# Fitting an antibody to a PadR family regulator

The site on this PadR family transcriptional regulator from Luedemannella posed a problem of mixed chemistry. Acidic loops, a helix carrying both kinds of charge, and strands bearing tyrosines and valines all had to be met by one antibody Fv.

Target: MDTTQLLKGVLDLAVLAVLRDEDGYGYDILRRLRSSGLEEVGDASVYGTLRRLFQAGYLTTYVVPSEEGPHRKYYALNAAGRSQLATSGKVWRAFATTMDTILAERGATT

Starting binder: VH: EVQLVESGGGLVQPGGSLRLSCAASGYTFTFRDMHWVRQAPGKGLEWVARVDPESGRASYNQKFKGRFTLSVDNSKNTAYLQMNSLRAEDTAVYYCARHPIMWWGQGTLVTVSS VL: DIQMTQSPSSLSASVGDRVTITCRSSQSIDYKNVKPLLHWYQQKPGKAPKLLIYTVDRLKSGVPSRFSGSGSGTDFTLTISSLQPEDFATYFCSQQYKTPITFGQGTKVEIK

Predicted starting complex, target first:
Amino acid sequence: MDTTQLLKGVLDLAVLAVLRDEDGYGYDILRRLRSSGLEEVGDASVYGTLRRLFQAGYLTTYVVPSEEGPHRKYYALNAAGRSQLATSGKVWRAFATTMDTILAERGATT
Amino acid sequence: EVQLVESGGGLVQPGGSLRLSCAASGYTFTFRDMHWVRQAPGKGLEWVARVDPESGRASYNQKFKGRFTLSVDNSKNTAYLQMNSLRAEDTAVYYCARHPIMWWGQGTLVTVSS
Amino acid sequence: DIQMTQSPSSLSASVGDRVTITCRSSQSIDYKNVKPLLHWYQQKPGKAPKLLIYTVDRLKSGVPSRFSGSGSGTDFTLTISSLQPEDFATYFCSQQYKTPITFGQGTKVEIK
């Protein structure tokens, strides 16, 4: 299982977390995910996730005009999005702890 | 936590020059534009300029007609406002603000007086 | 340039009062089916402005719910439903739709 397959299970959570920290537009969110260590995440995955989260009712949007470039569509968490992040974050932390326990070797190094 | 810290303000004579600095932290500097906004004593807010640190492109309020130049040093996460040919009406507190204009520095006072 | 005009320039009010401040842009700042880039700031003497409301009616995190915003096109309103002692300040609107970014002249809210 490579990082791309692992990412499929958690990208919704990662995008929600990025937007909790600050509203963002697609390319901005992509760059913030990559700078946080998810270097293999691609454009299509981020935009697809944003569309899915918006359709699920977790996001609102606004548009910022640019003098010389394309207008940028910003995404923001609404109350439902913040709640979903909190719920999904707890599930992830429990899962991650369980996997760390399962993967630990007897007498594992620190 | 986004933090912006201005410095470089002070007293300068008319016709003089001054360079203001805005040191940024708490985010990746090249991901967001930096703005300068000023406020003359007892007056409202006036937008001065913005720069995109990634490209180095800047745009300016036409009012300043090439007297002010915005630049960045990405290795120091710092934006600079170079102000030349200063006039008494340039006396103001100068704020840097990061796009979206939600995060402001504390401001630095520039006084242009004989 | 898009000029922003606030009304009133100043007002006196008591704690518990409902306060309404208006902001008018010289041209429409609407953009498609999304909220305009109309923002409200609070400023106290010697301090930088603080964002209260962005995109007409969205409260910034940590801003009390007694603050609300409304409007579209050229006419916008900031409302404080029950004024508190910490709300005595100057309030500015701003449009960030088109450069140059412009601000209203401010509305000073004072103790009666």

All structures and outcomes here were computed from models of the interface rather than measured. Numbering runs sequentially along each chain, without an antibody scheme. Each round modified the incumbent, the best design so far.

## Round 1

Four light-chain changes came together: aspartate 30 to serine, lysine 35 to threonine, threonine 55 to asparagine and threonine 99 to arginine. Asp30 and Lys35 had no steady contacts, Thr55 lay against target Tyr62, and Thr99 hydrogen-bonded to target Glu67.

With these introduced, predicted binding improved, and the variant became the incumbent. Arg99 formed a salt bridge with Glu67, while Thr35 met Tyr62 and made a backbone hydrogen bond with target Val63. Either gain might have outweighed the looser contact at position 55.

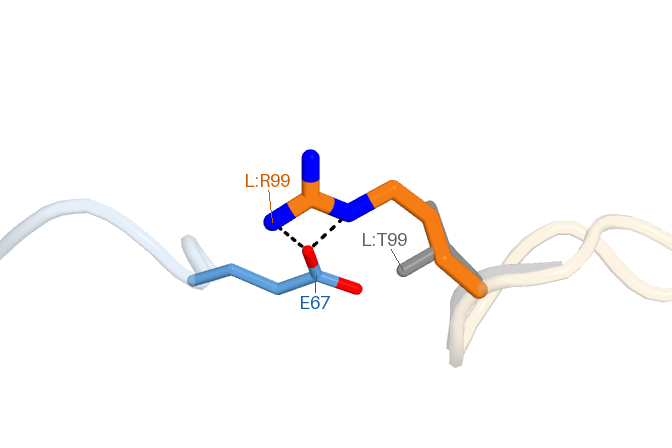
Light-chain threonine 99 to arginine near target Glu67, with the old binder laid onto the new pose (old side chain gray, new orange, target blue). Here and below, any dashes link polar atoms that lie close in one sampled model; the text counts only contacts that most of the models share.

## Round 2

Heavy-chain arginine 98 to tyrosine accompanied light-chain arginine 58 to serine. Arg98 had a salt bridge with target Glu22, and Arg58 rested on target Tyr62.

Bearing both, the binder was predicted to bind far less strongly and was set aside. Tyr98 hydrogen-bonded to Glu22, but Ser58 lost contact, as did heavy-chain Trp103. A neutral hydroxyl was plausibly a poor substitute for a positive charge, though the changes were not separated.

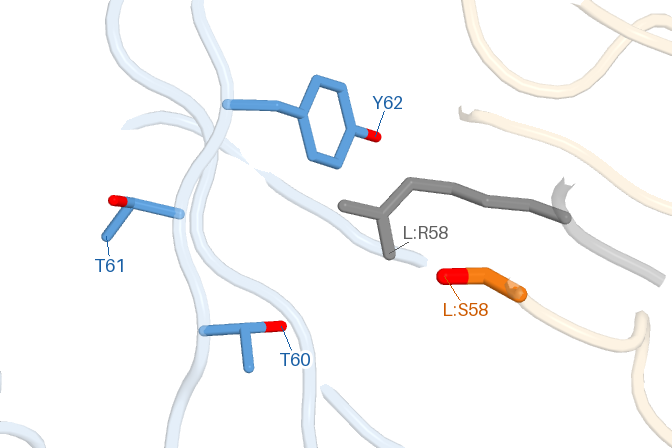
Light-chain arginine 58 to serine beside target Thr60, Thr61 and Tyr62.

## Round 3

Light-chain lysine 98 to threonine replaced a CDR-L3 residue that only grazed target Glu67.

Next to the incumbent, the variant was predicted to bind about equally well, and it was not kept. Thr98 made no steady contact, suggesting that the lysine had contributed little.

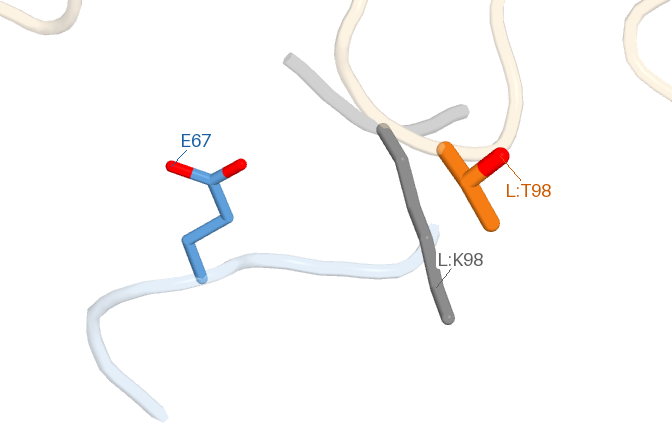
Light-chain lysine 98 to threonine near target Glu67.

## Round 4

Heavy-chain arginine 32 to threonine joined light-chain valine 34 to glycine, threonine 35 to lysine and arginine 58 to asparagine. Arg32 had bridged target Glu22 and Asp28. The light-chain residues had touched target Pro65, Tyr62 and Val63.

Against the incumbent, the variant's modelled binding was far weaker, and it was dropped. None of the replacements held a contact, so losses on both chains could have contributed.

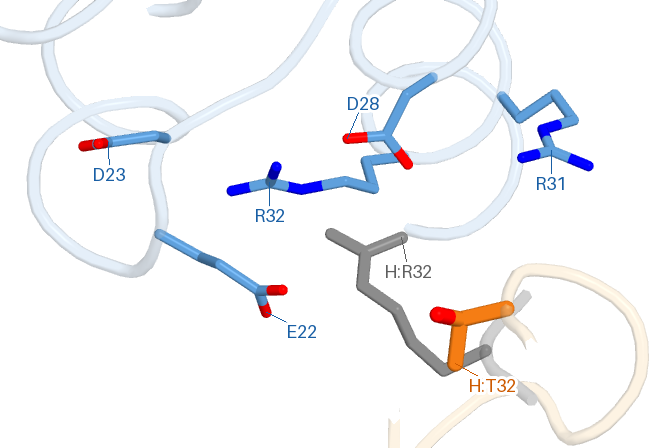
Heavy-chain arginine 32 to threonine among target Glu22, Asp23, Asp28, Arg31 and Arg32.

## Round 5

Heavy-chain threonine 30 to glycine and arginine 98 to tyrosine came with light-chain asparagine 33 to valine and tyrosine 97 to tryptophan. Thr30 had no steady partner, Arg98 paired with target Glu22, Asn33 brushed target Val63, and Tyr97 covered target Pro65.

When these entered the incumbent, predicted binding weakened, so they were discarded. Trp97 still covered Pro65, but Tyr98 scarcely reached Glu22. As in round 2, the missing salt bridge was a likely contributor.

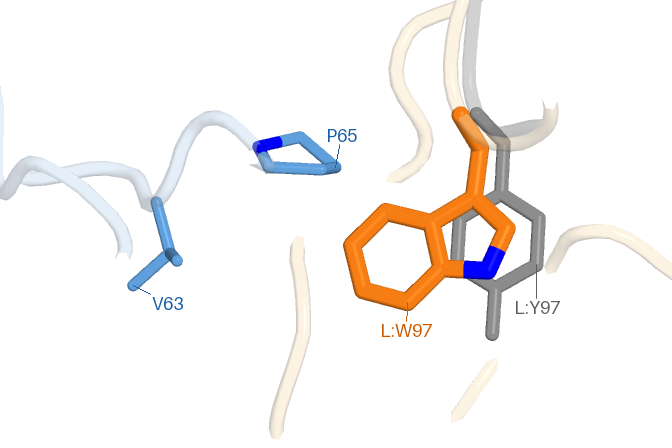
Light-chain tyrosine 97 to tryptophan near target Val63 and Pro65, with the old binder laid onto the new pose.

## Round 6

Heavy-chain glutamate 54 to tyrosine altered a CDR-H2 residue that lightly touched target Arg31.

With this change, the binder was expected to bind far less strongly, and the incumbent stood. Tyr54 touched Arg31 just as lightly, so contacts did not explain the drop. Lost attraction to the arginine was possible, since Glu54 had formed a salt bridge with it in the starting design.

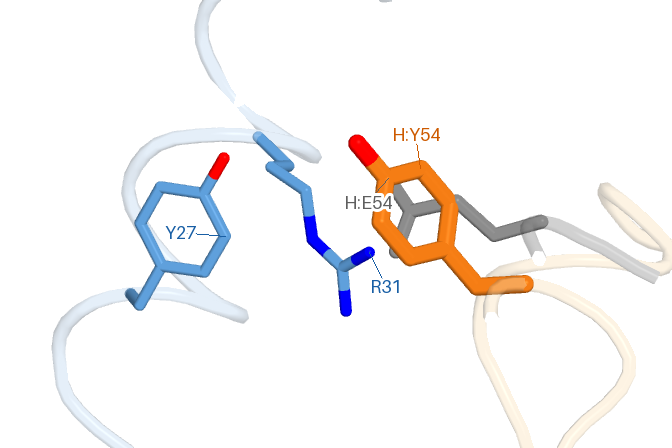
Heavy-chain glutamate 54 to tyrosine beside target Tyr27 and Arg31.

## Round 7

Heavy-chain phenylalanine 31 to tyrosine was paired with light-chain leucine 37 to aspartate. Phe31 lay along the target helix at Arg31, Arg32 and Ser35, and Leu37 sat against target Val64 and Pro65.

Beside the incumbent, the variant was predicted to bind far worse and was abandoned. It could not be placed reliably on the target. Burying a carboxylate against nonpolar residues may have been costly, though the added hydroxyl could also have interfered.

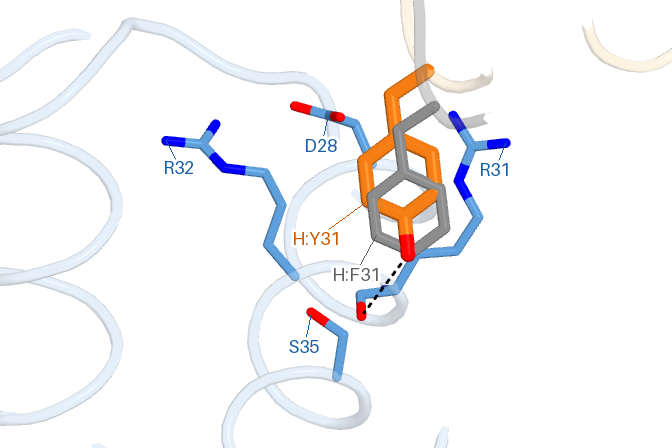
Heavy-chain phenylalanine 31 to tyrosine near target Asp28, Arg31, Arg32 and Ser35.

## Round 8

The light-chain changes were valine 34 to tyrosine and lysine 98 to histidine. Val34 had touched target Pro65, and Lys98 had skimmed target Glu67.

Set against the incumbent, the variant bound tighter in the prediction and replaced it. Tyr34 lay across target Tyr62 and Val63, light-chain Tyr31 also reached Val63, and His98 held no contact. Broader aromatic coverage of the strand was a plausible reason, although neither change was tested alone.

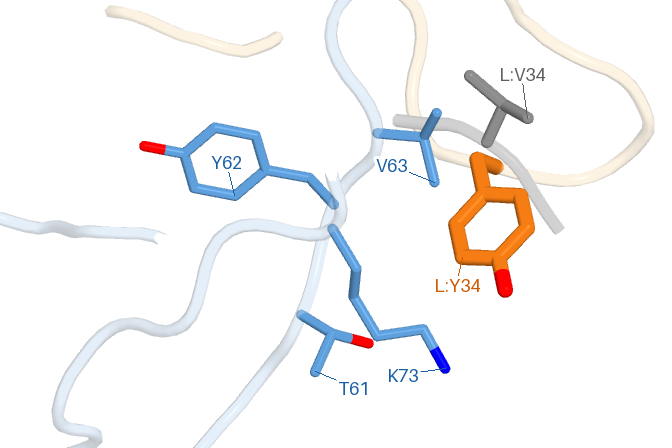
Light-chain valine 34 to tyrosine near target Thr61, Tyr62, Val63 and Lys73, with the old binder laid onto the new pose.

## Round 9

Light-chain arginine 99 to glycine concerned the CDR-L3 residue salt-bridged to target Glu67.

Once this was introduced, computed binding weakened, and arginine was retained. Gly99 hardly met Glu67, and heavy-chain Arg50 lost a salt bridge to target Glu68. This acidic loop apparently rewarded a long, positive side chain here.

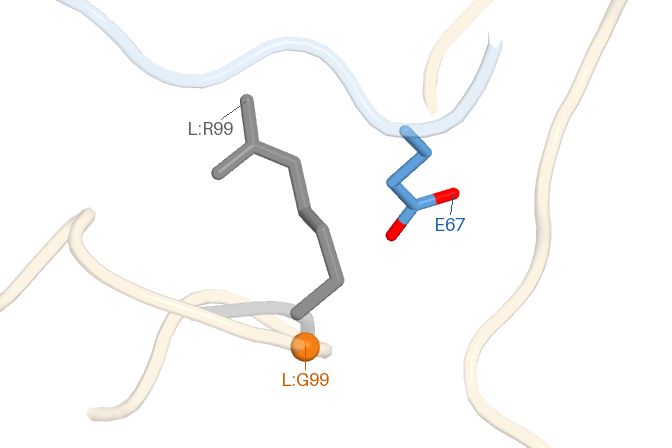
Light-chain arginine 99 to glycine beside target Glu67.

## Round 10

Heavy-chain phenylalanine 31 to glutamine and tryptophan 103 to histidine joined light-chain tyrosine 31 to asparagine and tyrosine 34 to glutamine. Phe31 had rested on the target helix and Trp103 on target Glu22. The tyrosines had covered target Tyr62, Val63 and His71.

Bearing these, the binder was predicted to bind less strongly and was not adopted. The pose shifted: Gln31 hydrogen-bonded to target Tyr25 and Gln34 to the Val63 backbone, while Asn31 lost contact and heavy-chain Glu54 lost its bridge to target Arg31. The new hydrogen bonds seemingly could not make up for the aromatic packing.

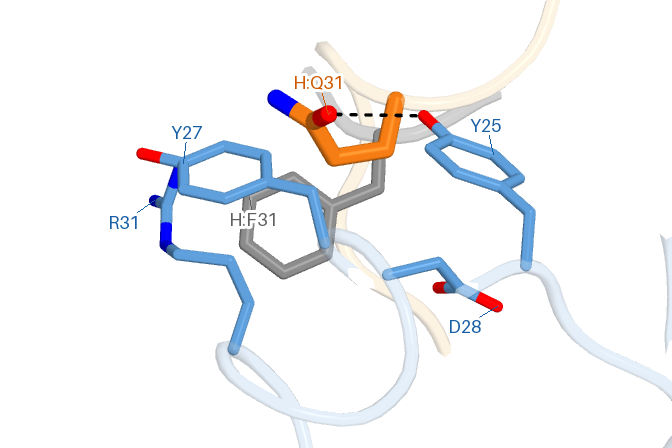
Heavy-chain phenylalanine 31 to glutamine near target Tyr25, Tyr27, Asp28 and Arg31, with the old binder laid onto the new pose.

## Round 11

Heavy-chain serine 59 to arginine came with light-chain tyrosine 31 to threonine. Ser59 had hydrogen-bonded to target Glu67, and Tyr31 had lain against target Val63 and His71.

Next to the incumbent, the variant was expected to bind worse, and it went no further. Arg59 bridged target Glu67 and Glu68, but Thr31 held no contact. Another arginine may have added little to a loop already served by several, while the ring's packing was lost.

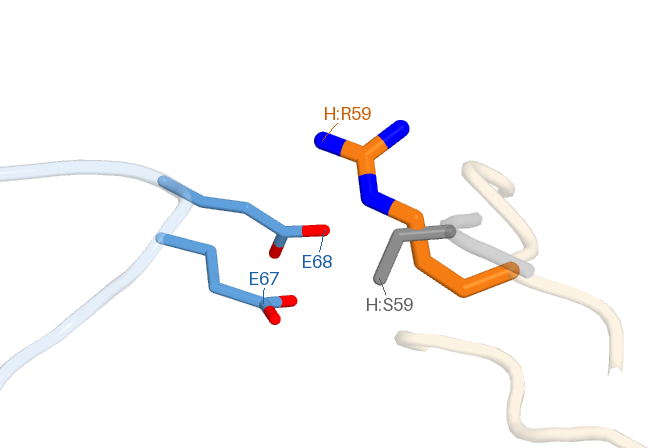
Heavy-chain serine 59 to arginine beside target Glu67 and Glu68.

## Round 12

The light-chain changes were tyrosine 31 to proline, leucine 37 to isoleucine, asparagine 55 to phenylalanine and tyrosine 97 to glutamate. The original residues had lined the target from Tyr62 to Pro65, with Tyr31 also reaching His71.

Against the incumbent, the variant's predicted binding was far weaker, and it was rejected. No dependable pose emerged. Removing two rings and adding a negative charge near an acidic loop were possible causes.

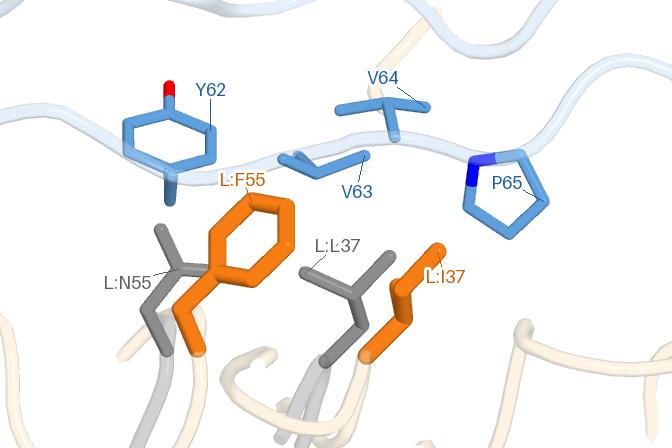
Light-chain leucine 37 to isoleucine and asparagine 55 to phenylalanine near target Tyr62, Val63, Val64 and Pro65.

## Round 13

Heavy-chain alanine 58 to threonine affected a CDR-H2 position with no steady target contact.

With it introduced, predicted binding was essentially unchanged, and the incumbent stayed. Thr58 found no partner either, probably because it lay too far from the target.

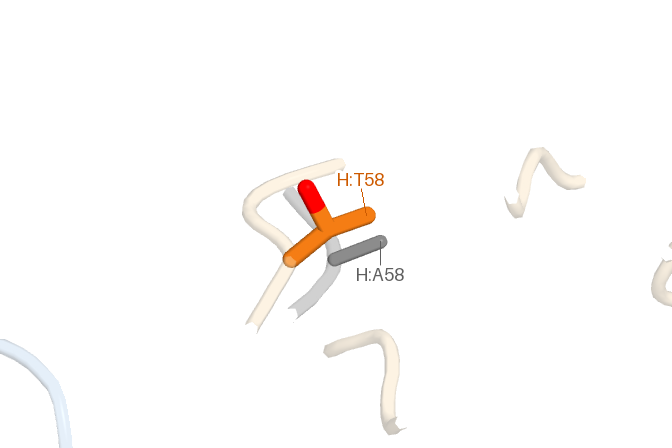
Heavy-chain alanine 58 to threonine, with no target residue close enough to be drawn.

## Round 14

Heavy-chain proline 100 to serine replaced a CDR-H3 residue in faint contact with target Glu22.

Carrying this change, the binder was predicted to bind more strongly and became the incumbent. Ser100 made no steady contact itself. Heavy-chain His99 exchanged a hydrogen bond to target Tyr74 for packing, and heavy-chain Glu54 settled against target Tyr27. Releasing proline's backbone constraint may have let neighboring residues adjust.

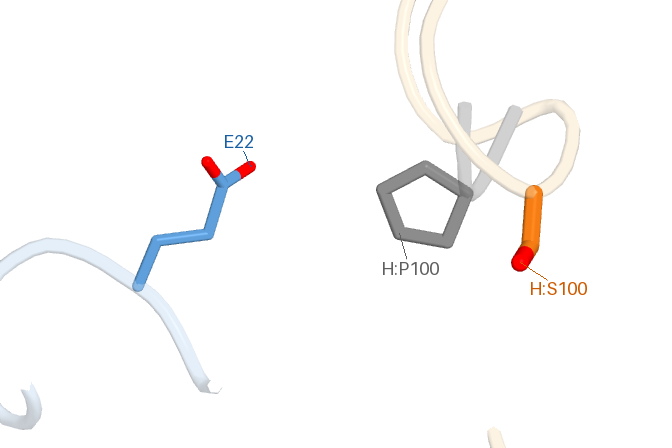
Heavy-chain proline 100 to serine near target Glu22.

## Round 15

Heavy-chain arginine 32 to serine altered the residue that bridged target Glu22 and Asp28 and hydrogen-bonded to the target Asp23 backbone.

Next to the incumbent, the variant was predicted to bind far worse and was not kept. Ser32 held none of these contacts. As with threonine in round 4, a short neutral side chain apparently could not span the acids, whose attraction seemed to outweigh repulsion from target Arg31 and Arg32.

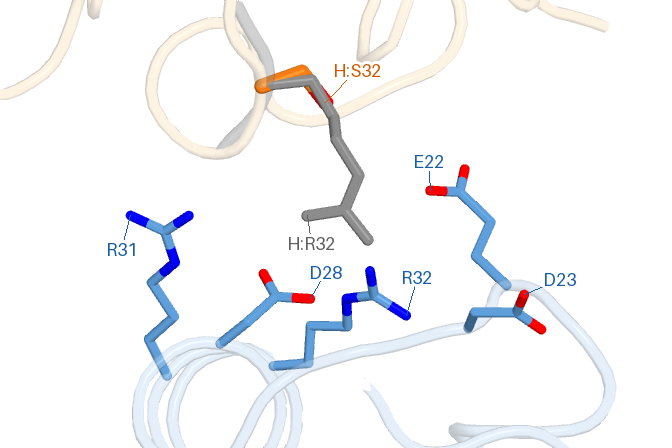
Heavy-chain arginine 32 to serine among target Glu22, Asp23, Asp28, Arg31 and Arg32.

## The best design and what the predictions favor

The best design was that of round 14, which also carried the changes from rounds 1 and 8. It had a confidently modelled interface and was predicted to bind far better than the start.

Final binder: VH: EVQLVESGGGLVQPGGSLRLSCAASGYTFTFRDMHWVRQAPGKGLEWVARVDPESGRASYNQKFKGRFTLSVDNSKNTAYLQMNSLRAEDTAVYYCARHSIMWWGQGTLVTVSS VL: DIQMTQSPSSLSASVGDRVTITCRSSQSISYKNYTPLLHWYQQKPGKAPKLLIYNVDRLKSGVPSRFSGSGSGTDFTLTISSLQPEDFATYFCSQQYHRPITFGQGTKVEIK

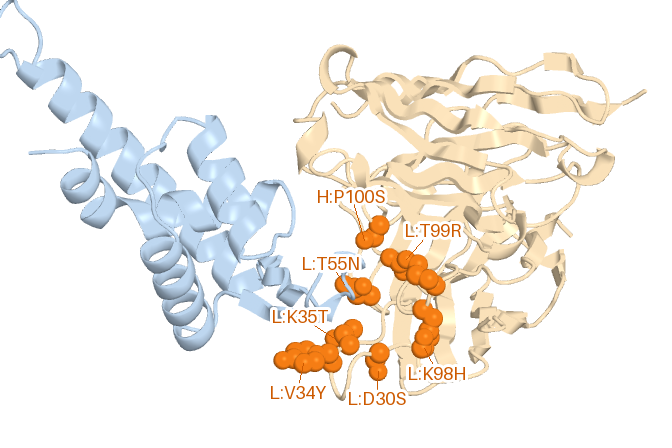
The final complex, with the target pale blue, the binder pale orange and side chains that differ from the start as orange spheres.

The predictions favored arginines facing the target's acids: heavy-chain Arg32 at Glu22 and Asp28, and light-chain Arg99 at Glu67. They also favored acidic heavy-chain Glu54 opposite target Arg31, and serine over proline at heavy-chain position 100. Each preference rested on a single change.

Combined changes gave less direct support for heavy-chain Arg98 at target Glu22 and heavy-chain Phe31 on the helix. They likewise favored light-chain Tyr31, Tyr34, Leu37 and Tyr97 covering the target from Tyr62 to Pro65. The moves to avoid were neutralizing the paired charges, trading interface rings for smaller polar side chains and, more tentatively, placing acids against the nonpolar stretch of the target.